Computational redesign of a minibinder against a GreA/GreB domain protein

The binder covered a helix and the neighbouring strands and loop of its target, a Pseudoalteromonas protein containing a transcription elongation factor GreA/GreB C-terminal domain. All structures and binding outcomes described here were computed, not measured.

Target sequence: MNKSHVIEHIKFALEAKLSDAKQAAKSAHTDATHEQSAAETQYDSLSIESGYLAHGQSERVNEAHKSIKLFSQSYDIQASPKVVLGSLIQAIDIEDRVHWFYFGPSEGGLKIYLKQALVLVITPSSPIGKAMHNKCKGDECEYVASGQSHCYQIIAIL

Starting binder, 90 residues: EEYPFIFIGFAENATLEVDEEIAALVDEHEEDFDRFFRRVLRGEATEEDLEAFFNKHKPKLSDDAIGIFRELLEDNFRIYRNYYKDKAAQ

Folding the sequences together gives this model.
């Protein structure tokens, strides 16, 4: 696993999500503007609903920008013996299956499908992130999510 | 500086086995996925092309993976096409 390669893919994924949010907001704004002209009759409820959607999509754009900025700060953090923001974690579960996690400031649940590897973004506020934060190589991490008990052992921190 | 194709997902309800099955499919057919999604990135692929692409790879998947694979394909198609639209407008 090449950490800089993982980071390049995360950067692309976040930019792609930003573009997706921008396109959704652009479509909602166009509908609202068009509906606003029609709503000069004062009673077009569709124009009002389009305005709510446009506001919601603009918030998605803002959140995507925030995520890109927050992640950019994590990319420069030097390798640490403990799990911290920016760590790329290799762990094994009780069945000895290998898992890769990126400890990110947001976007929990984002999956990046690389060559024969899946990297899952986890966050400090998630159950798994709380269990892993500040852990070291060789440590066991236990947590409960959705009524299920999970256990990982940290094999490497990059 | 061109990246190989990457598949992006938010598949919280997918099991590890389904995720691994889909990852193996994408890895085994990397050139086909790369070629298709580069067409999407350039704005040259249609919804009909996406359906054909799905049907081409569907028989290679277990029943449990088919629905998740369709969702991931549709999401990536939208994301890559919107990336193209966003960059073309700059």
């Amino acid at each position: 696993m090449n950490k800089s390669h993982v980071i390049e893919h995360i950067k692309f994924a976040l930019e792609a999500k930003l573009s997706d949010a921008k396109q959704a907001a652009k479509s909602a704004h166009t509908d609202a503007t068009h509906e606003q002209s029609a709503a000069e009759t004062q009673y077009d409820s569709l124009s009002i609903e389009s305005g709510y959607l446009a506001h919601g999509q603009s918030e998605r754009v803002n959140e995507a920008h925030k995520s890109i900025k927050l992640f950019s700060q994590s990319y420069d953090i030097q390798a640490s013996p403990k799990v911290v923001l920016g760590s790329l974690i290799q762990a094994i579960d009780i069945e000895d299956r290998v898992h890769w996690f990126y400890f990110g400031p947001s976007e929990g649940g984002l999956k990046i499908y690389l060559k024969q590897a899946l990297v899952l973004v986890i966050t400090p506020s998630s159950p798994i992130g709380k269990a892993m934060h500040n852990k070291c190589k060789g440590d066991e991490c236990e947590y409960v999510a959705s009524g299920q008990s999970h256990c990982y052992q940290i094999i490497a921190i990059l | 500086e061109e990246y190989p194709f990457i598949f992006i997902g938010f598949a919280e309800n997918a099991t590890l086995e389904v995720d691994e099955e889909i990852a193996a499919l994408v890895d085994e057919h990397e050139e086909d996925f790369d070629r298709f999604f580069r067409r999407v990135l350039r704005g040259e692929a249609t919804e009909e092309d996406l359906e054909a692409f799905f049907n081409k790879h569907k028989p290679k998947l277990s029943d449990d993976a088919i629905g998740i694979f369709r969702e991931l394909l549709e999401d990536n198609f939208r994301i890559y096409r919107n990336y193209y639209k966003d960059k073309a407008a700059q």

At the start, binder Phe7 and Gly9 paired with a target strand through backbone hydrogen bonds to Tyr113 and Lys111. Asp19, in the binder's first helix, engaged the same target residues. The binder's third helix lay along the target helix, from nonpolar Phe12 and Ala16 to polar Ser19, Asp20, Lys22 and Gln23. Each trial changed the template, meaning the best binder so far, and was compared with it.

Trial 1 introduced Ile8→Val/Ala11→Leu, and predicted affinity decreased. In the binder's strand, the shorter valine still met target Ala13. In the following loop, Ala11 had made a backbone hydrogen bond to target Lys111, whereas leucine found no lasting partner. That lost bond may have mattered, although the changes were not tested separately. The starting design remained the template.

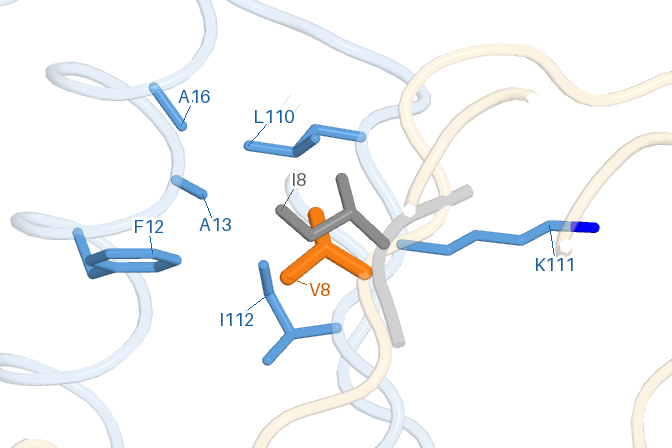
Ile8→Val near target Phe12, Ala13 and Ile112, with the old side chain gray, the new one orange and target residues blue. Each close-up shows one of several predicted models, with close polar atoms joined by dashes; the discussion ignores those that don't recur across predictions.

Trial 2 made Ala23→Val/Asn82→Ala, and the modelled interface improved. In the first helix, Ala23 had touched target Tyr113, while the larger valine reached target Gln116, Ala117 and Leu118. In the third helix, Ala82 gave up asparagine's hydrogen bond to target Asp20 but stayed against Asp20 and Gln23 and added Ser19. Broader packing plausibly outweighed the lost bond. Both changes entered the template.

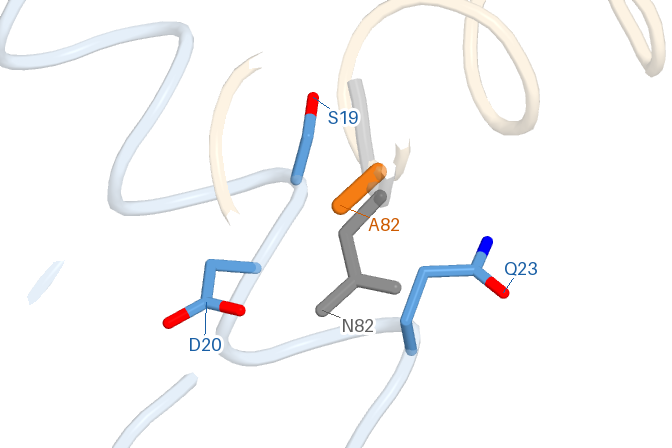
Asn82→Ala beside target Ser19, Asp20 and Gln23.

In trial 3, Asp27→Gln/Tyr83→Pro was predicted to impair binding severely. Asp27 in the first helix had contacted target Lys115, and Tyr83 in the third had covered target Phe12, Glu15, Ala16 and Ser19. The variant could not be placed reliably on the target. Proline removes the aromatic ring and tends to break helices, making it the likelier cause, though an unproven one. Neither change was kept.

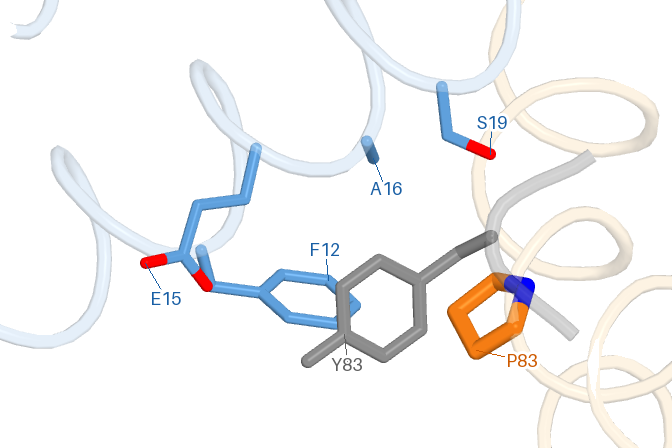
Tyr83→Pro with target Phe12, Glu15, Ala16 and Ser19.

Trial 4 tested Ile8→Thr/Glu20→Val, and predicted affinity decreased sharply. Ile8 had rested against target Ala13 and Lys17; threonine kept Ala13 and exchanged Lys17 for Ile112. In the first helix, Glu20 had only grazed target Arg97, and valine made no consistent contact. A hydroxyl in the strand's largely nonpolar surroundings may have been costly. The template stayed as it was.

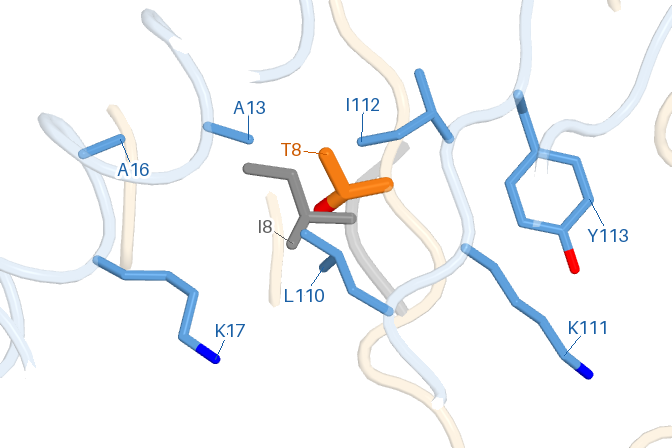
Ile8→Thr among target Ala13, Lys17 and Ile112.

With Leu41→Met/Gln90→Lys in trial 5, the modelled interface deteriorated greatly. Leu41 in the first helix had leaned on target Phe12, a contact that the more flexible methionine did not hold. At the binder's tail, glutamine had brushed target Lys22, and lysine now put a like charge close to it. Lost packing and repulsion could both have contributed, and the pair was dropped.

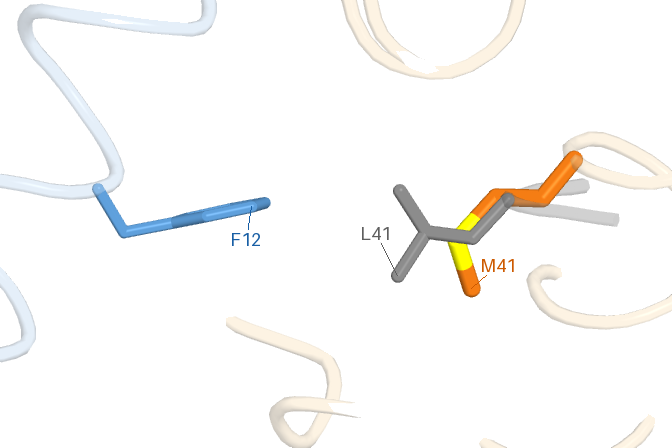
Leu41→Met and target Phe12.

Trial 6, Leu16→Asn/Asp19→Leu, was predicted to impair binding strongly. Both positions lay in the first helix. Leu16 had lain against target Arg97 and His99, which asparagine failed to retain. Asp19 had formed a salt bridge with target Lys111, hydrogen-bonded to Tyr113 and touched Leu118, whereas leucine merely skimmed Lys111. The changes appeared to put the wrong polarity at both sites, and neither was carried forward.

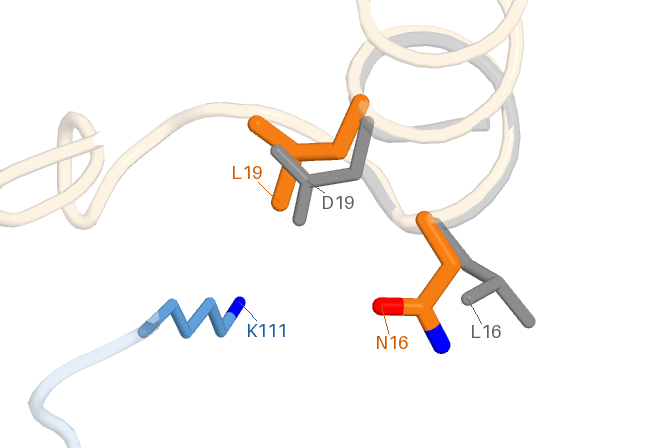
Asp19→Leu and Leu16→Asn with target Lys111, the old binder laid onto the new pose.

Trial 7 combined Glu17→Ala/Leu41→Met, and predicted affinity decreased. Alanine removed the first helix's salt bridge to target Arg97, and methionine again lost target Phe12. The repeat suggested that branched leucine fitted this ring better, although the missing salt bridge could also explain the result. The template was retained.

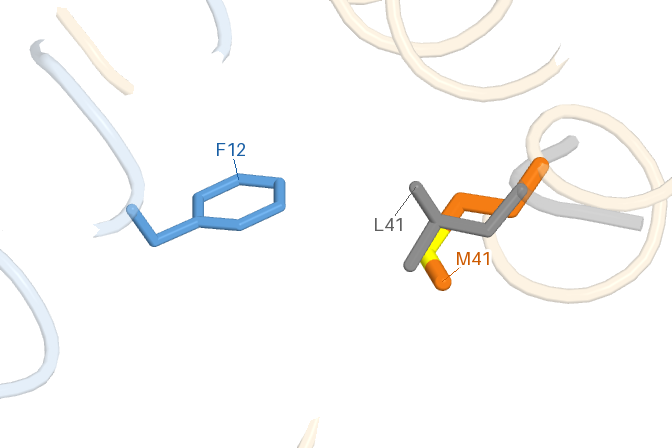
Position 41 of the binder, showing Leu41→Met near target Phe12.

In trial 8, Asp19→Arg/Ile79→Tyr made the modelled interface deteriorate badly. No dependable arrangement of the complex emerged, so only the old contacts offered clues. Arginine would place a positive charge where Asp19 had paired with target Lys111. Tyrosine might crowd the spot where Ile79, in the third helix, had met target Ala16 and Asp20. Both changes were discarded.

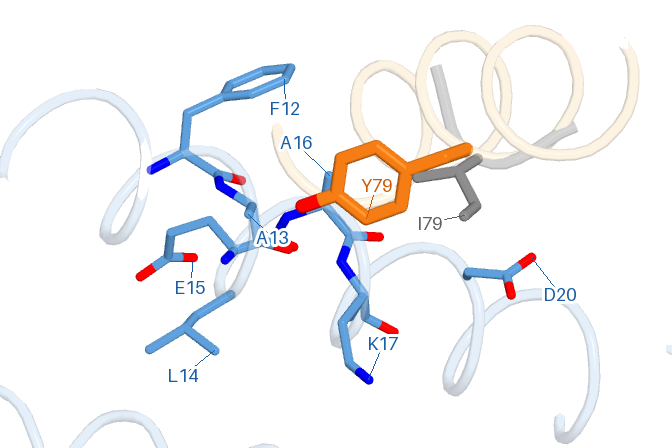
Ile79→Tyr near target Ala16, Lys17 and Asp20, the variant laid onto the earlier design's pose.

Trial 9 introduced Ile6→Thr/Ile22→Phe, which was predicted to improve binding. Just before the binder's strand, Ile6 had contacted target His9, Phe12, Ile112 and Leu114. Threonine let go of Leu114, kept the others and added a hydrogen bond to His9. In the first helix, Phe22 met target Tyr113 as isoleucine had. The new bond, the pairing of aromatic rings, or both may have helped. Both changes joined the template.

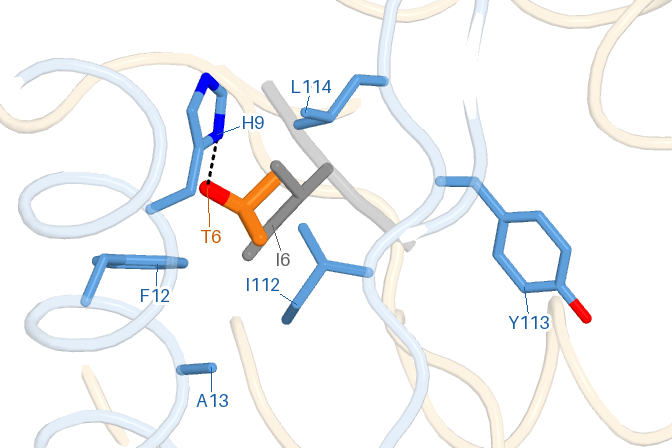
Ile6→Thr among target His9, Phe12, Ile112 and Leu114.

After Phe10→Met/Arg78→Met in trial 10, predicted affinity decreased steeply. Loop residue Phe10 had lain against target Lys17, and Arg78 in the third helix had formed a salt bridge with target Asp20. The binder shifted, leaving the methionines in faint contact with target Lys66 and Lys26, respectively. Binder Thr6 also lost its packing against target His9 and Phe12, suggesting that one or both original residues helped position the whole binder. The template did not change.

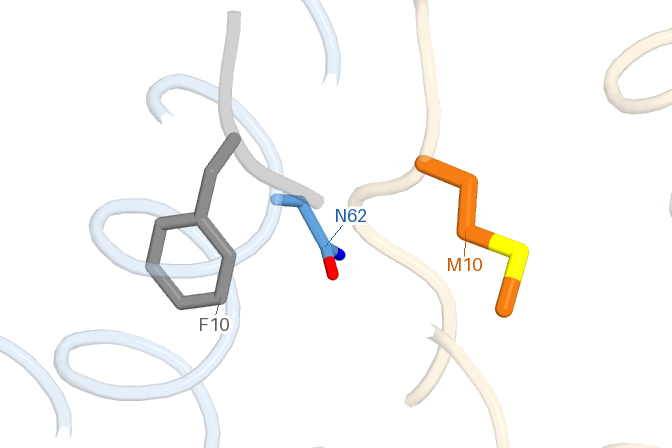
Phe10→Met with target Asn62, the old binder laid onto the new pose.

Trial 11 made Tyr3→Met/Phe22→Val, and the modelled interface deteriorated. In the binder's opening loop, Tyr3 had touched target Lys11 and Phe12, while methionine touched Glu8 and Phe12. Val22 still reached target Tyr113. The contacts did not clearly explain the decline, although each change removed a broad aromatic face. Neither was kept.

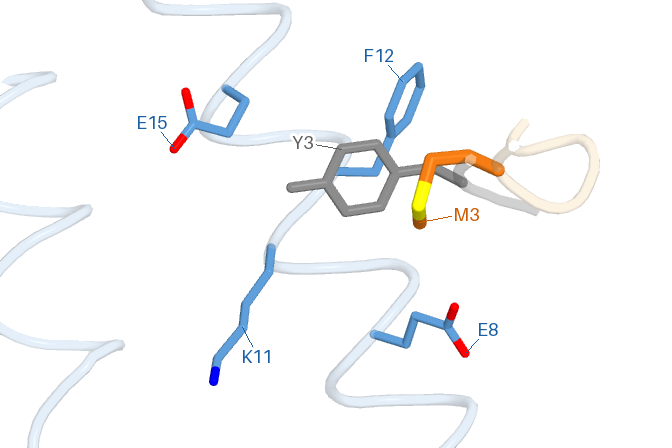
Tyr3→Met near target Glu8, Lys11 and Phe12.

Trial 12 tested Phe10→Leu/Ala11→Gly/Ile79→Leu, and predicted affinity increased. Leu10 preserved the contact with target Lys17. Gly11 lost alanine's backbone hydrogen bond to target Gly109 and hardly reached that residue. Leu79 kept target Ala16 and Asp20 and added Lys17. Leucine suits helices and may have fitted the nonpolar stem of that lysine better, but no single change could be credited. All three entered the template.

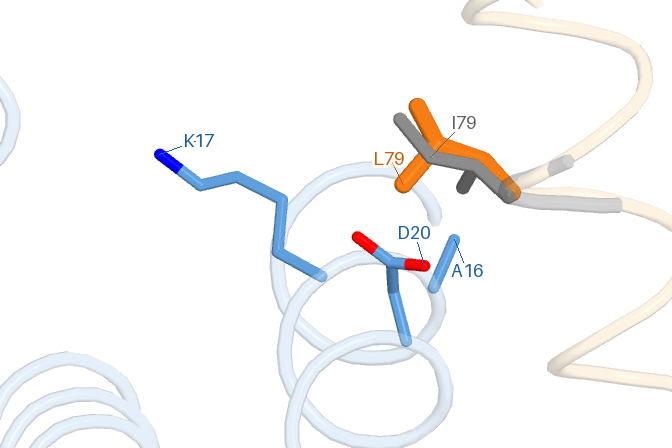
Ile79→Leu beside target Ala16, Lys17 and Asp20.

In trial 13, Asp19→Trp/Val26→Met was predicted to impair binding. Tryptophan lay against target Lys111 and Leu118, but without aspartate's salt bridge or its hydrogen bond to target Tyr113. Further along the first helix, Met26 met that tyrosine more fully than valine had, while binder Phe22 lost it. Added bulk apparently did not make up for the polar interactions, and the template stood.

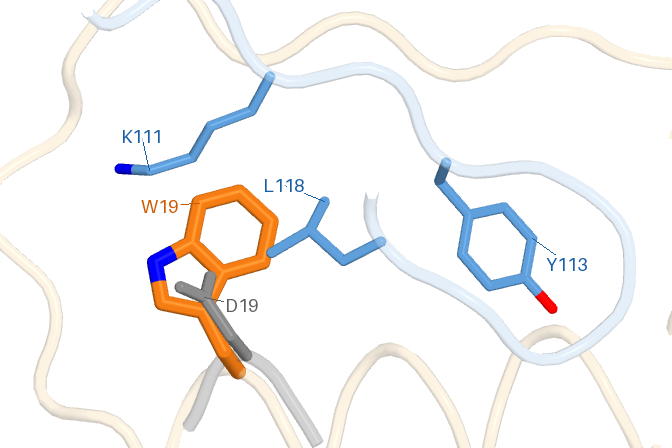
Asp19→Trp with target Lys111, Tyr113 and Leu118.

Trial 14 paired Asp19→Asn/Ala82→Val, and the modelled interface deteriorated severely. Asparagine retained target Tyr113 and Leu118, including the hydrogen bond to the tyrosine, but lost the salt bridge to Lys111. Val82 touched the same target residues as alanine, though nearby binder Leu79 and Lys85 lost target Lys17 and Gln23, respectively. The missing charge was a plausible cause, as was a β-branched valine fitting poorly in the third helix. Both changes were dropped.

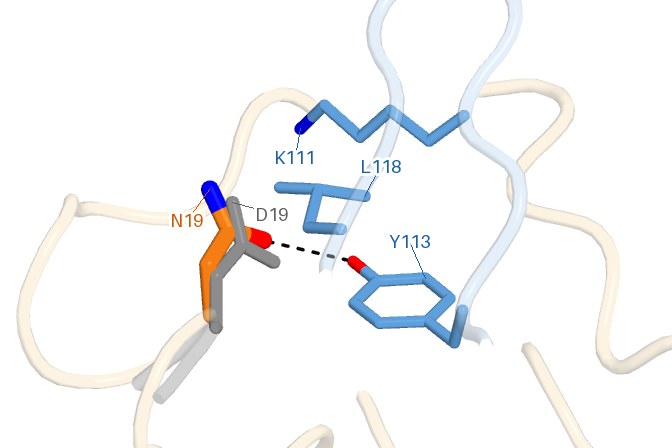
Asp19→Asn with target Lys111, Tyr113 and Leu118.

With Ile8→Trp/Ala14→Trp/Val23→Tyr in trial 15, predicted affinity decreased. Trp8 kept target Phe12 and Ala13 and added Ala16. Loop residue Trp14 settled against target Lys111, which alanine had scarcely reached. Tyr23 hydrogen-bonded to the backbone of target Gln116 but gave up Leu118, and binder Leu10 lost target Lys17. The large rings may have disturbed the existing fit despite their new contacts. None was adopted.

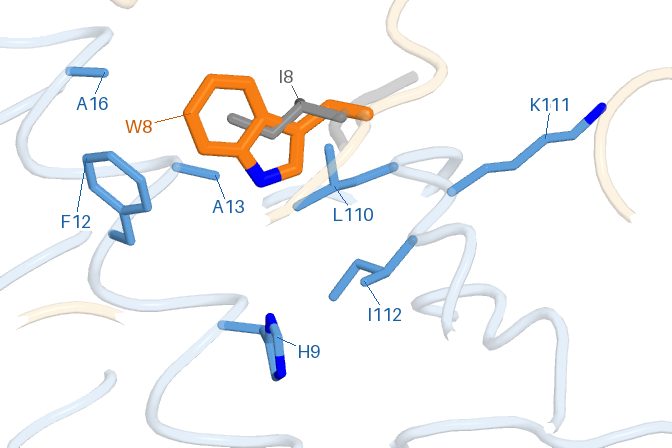
Ile8→Trp among target Phe12, Ala13 and Ala16.

The best design overall came from trial 12 and carried Ile6→Thr/Phe10→Leu/Ala11→Gly/Ile22→Phe/Ala23→Val/Ile79→Leu/Asn82→Ala. Its predicted binding was far better than that of the start, and its interface was modelled with confidence.

Final binder: EEYPFTFIGLGENATLEVDEEFVALVDEHEEDFDRFFRRVLRGEATEEDLEAFFNKHKPKLSDDAIGIFRELLEDNFRLYRAYYKDKAAQ

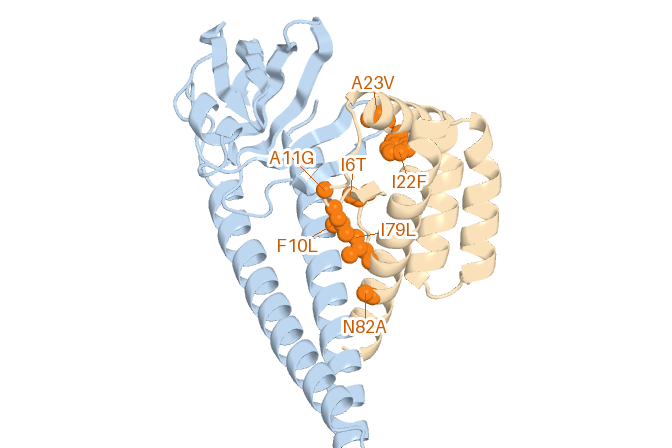
The final complex, with the target pale blue, the binder pale orange and side chains that differ from the start as orange spheres.

Against the target's strands, the predictions favored backbone pairing through binder Phe7 and Gly9, with a medium-sized nonpolar isoleucine between them. They also favored aspartate at binder position 19, bridging target Lys111 and Tyr113. Every variant that replaced it fared worse, although each carried another change too. Nearby, the preferred binder had Leu16 against target Arg97 and His99, aromatic Phe22 against target Tyr113, and compact Val23 against target Gln116 to Leu118.

Along the target helix, the predictions favored surrounding Phe12 with aromatic and aliphatic side chains, including binder Tyr3, Leu41, Tyr80 and Tyr83. The best design also offered Thr6 as a hydrogen-bond partner for target His9, Leu10 and Leu79 for target Lys17, a positive Arg78 for target Asp20, and a small residue at binder position 82. Because changes always came in groups, the features to avoid remained inferences: lost salt bridges, positive charges beside target lysines, proline in the third helix, polar residues at binder positions 8 and 16, methionine in place of Leu41, and several bulky rings added at once.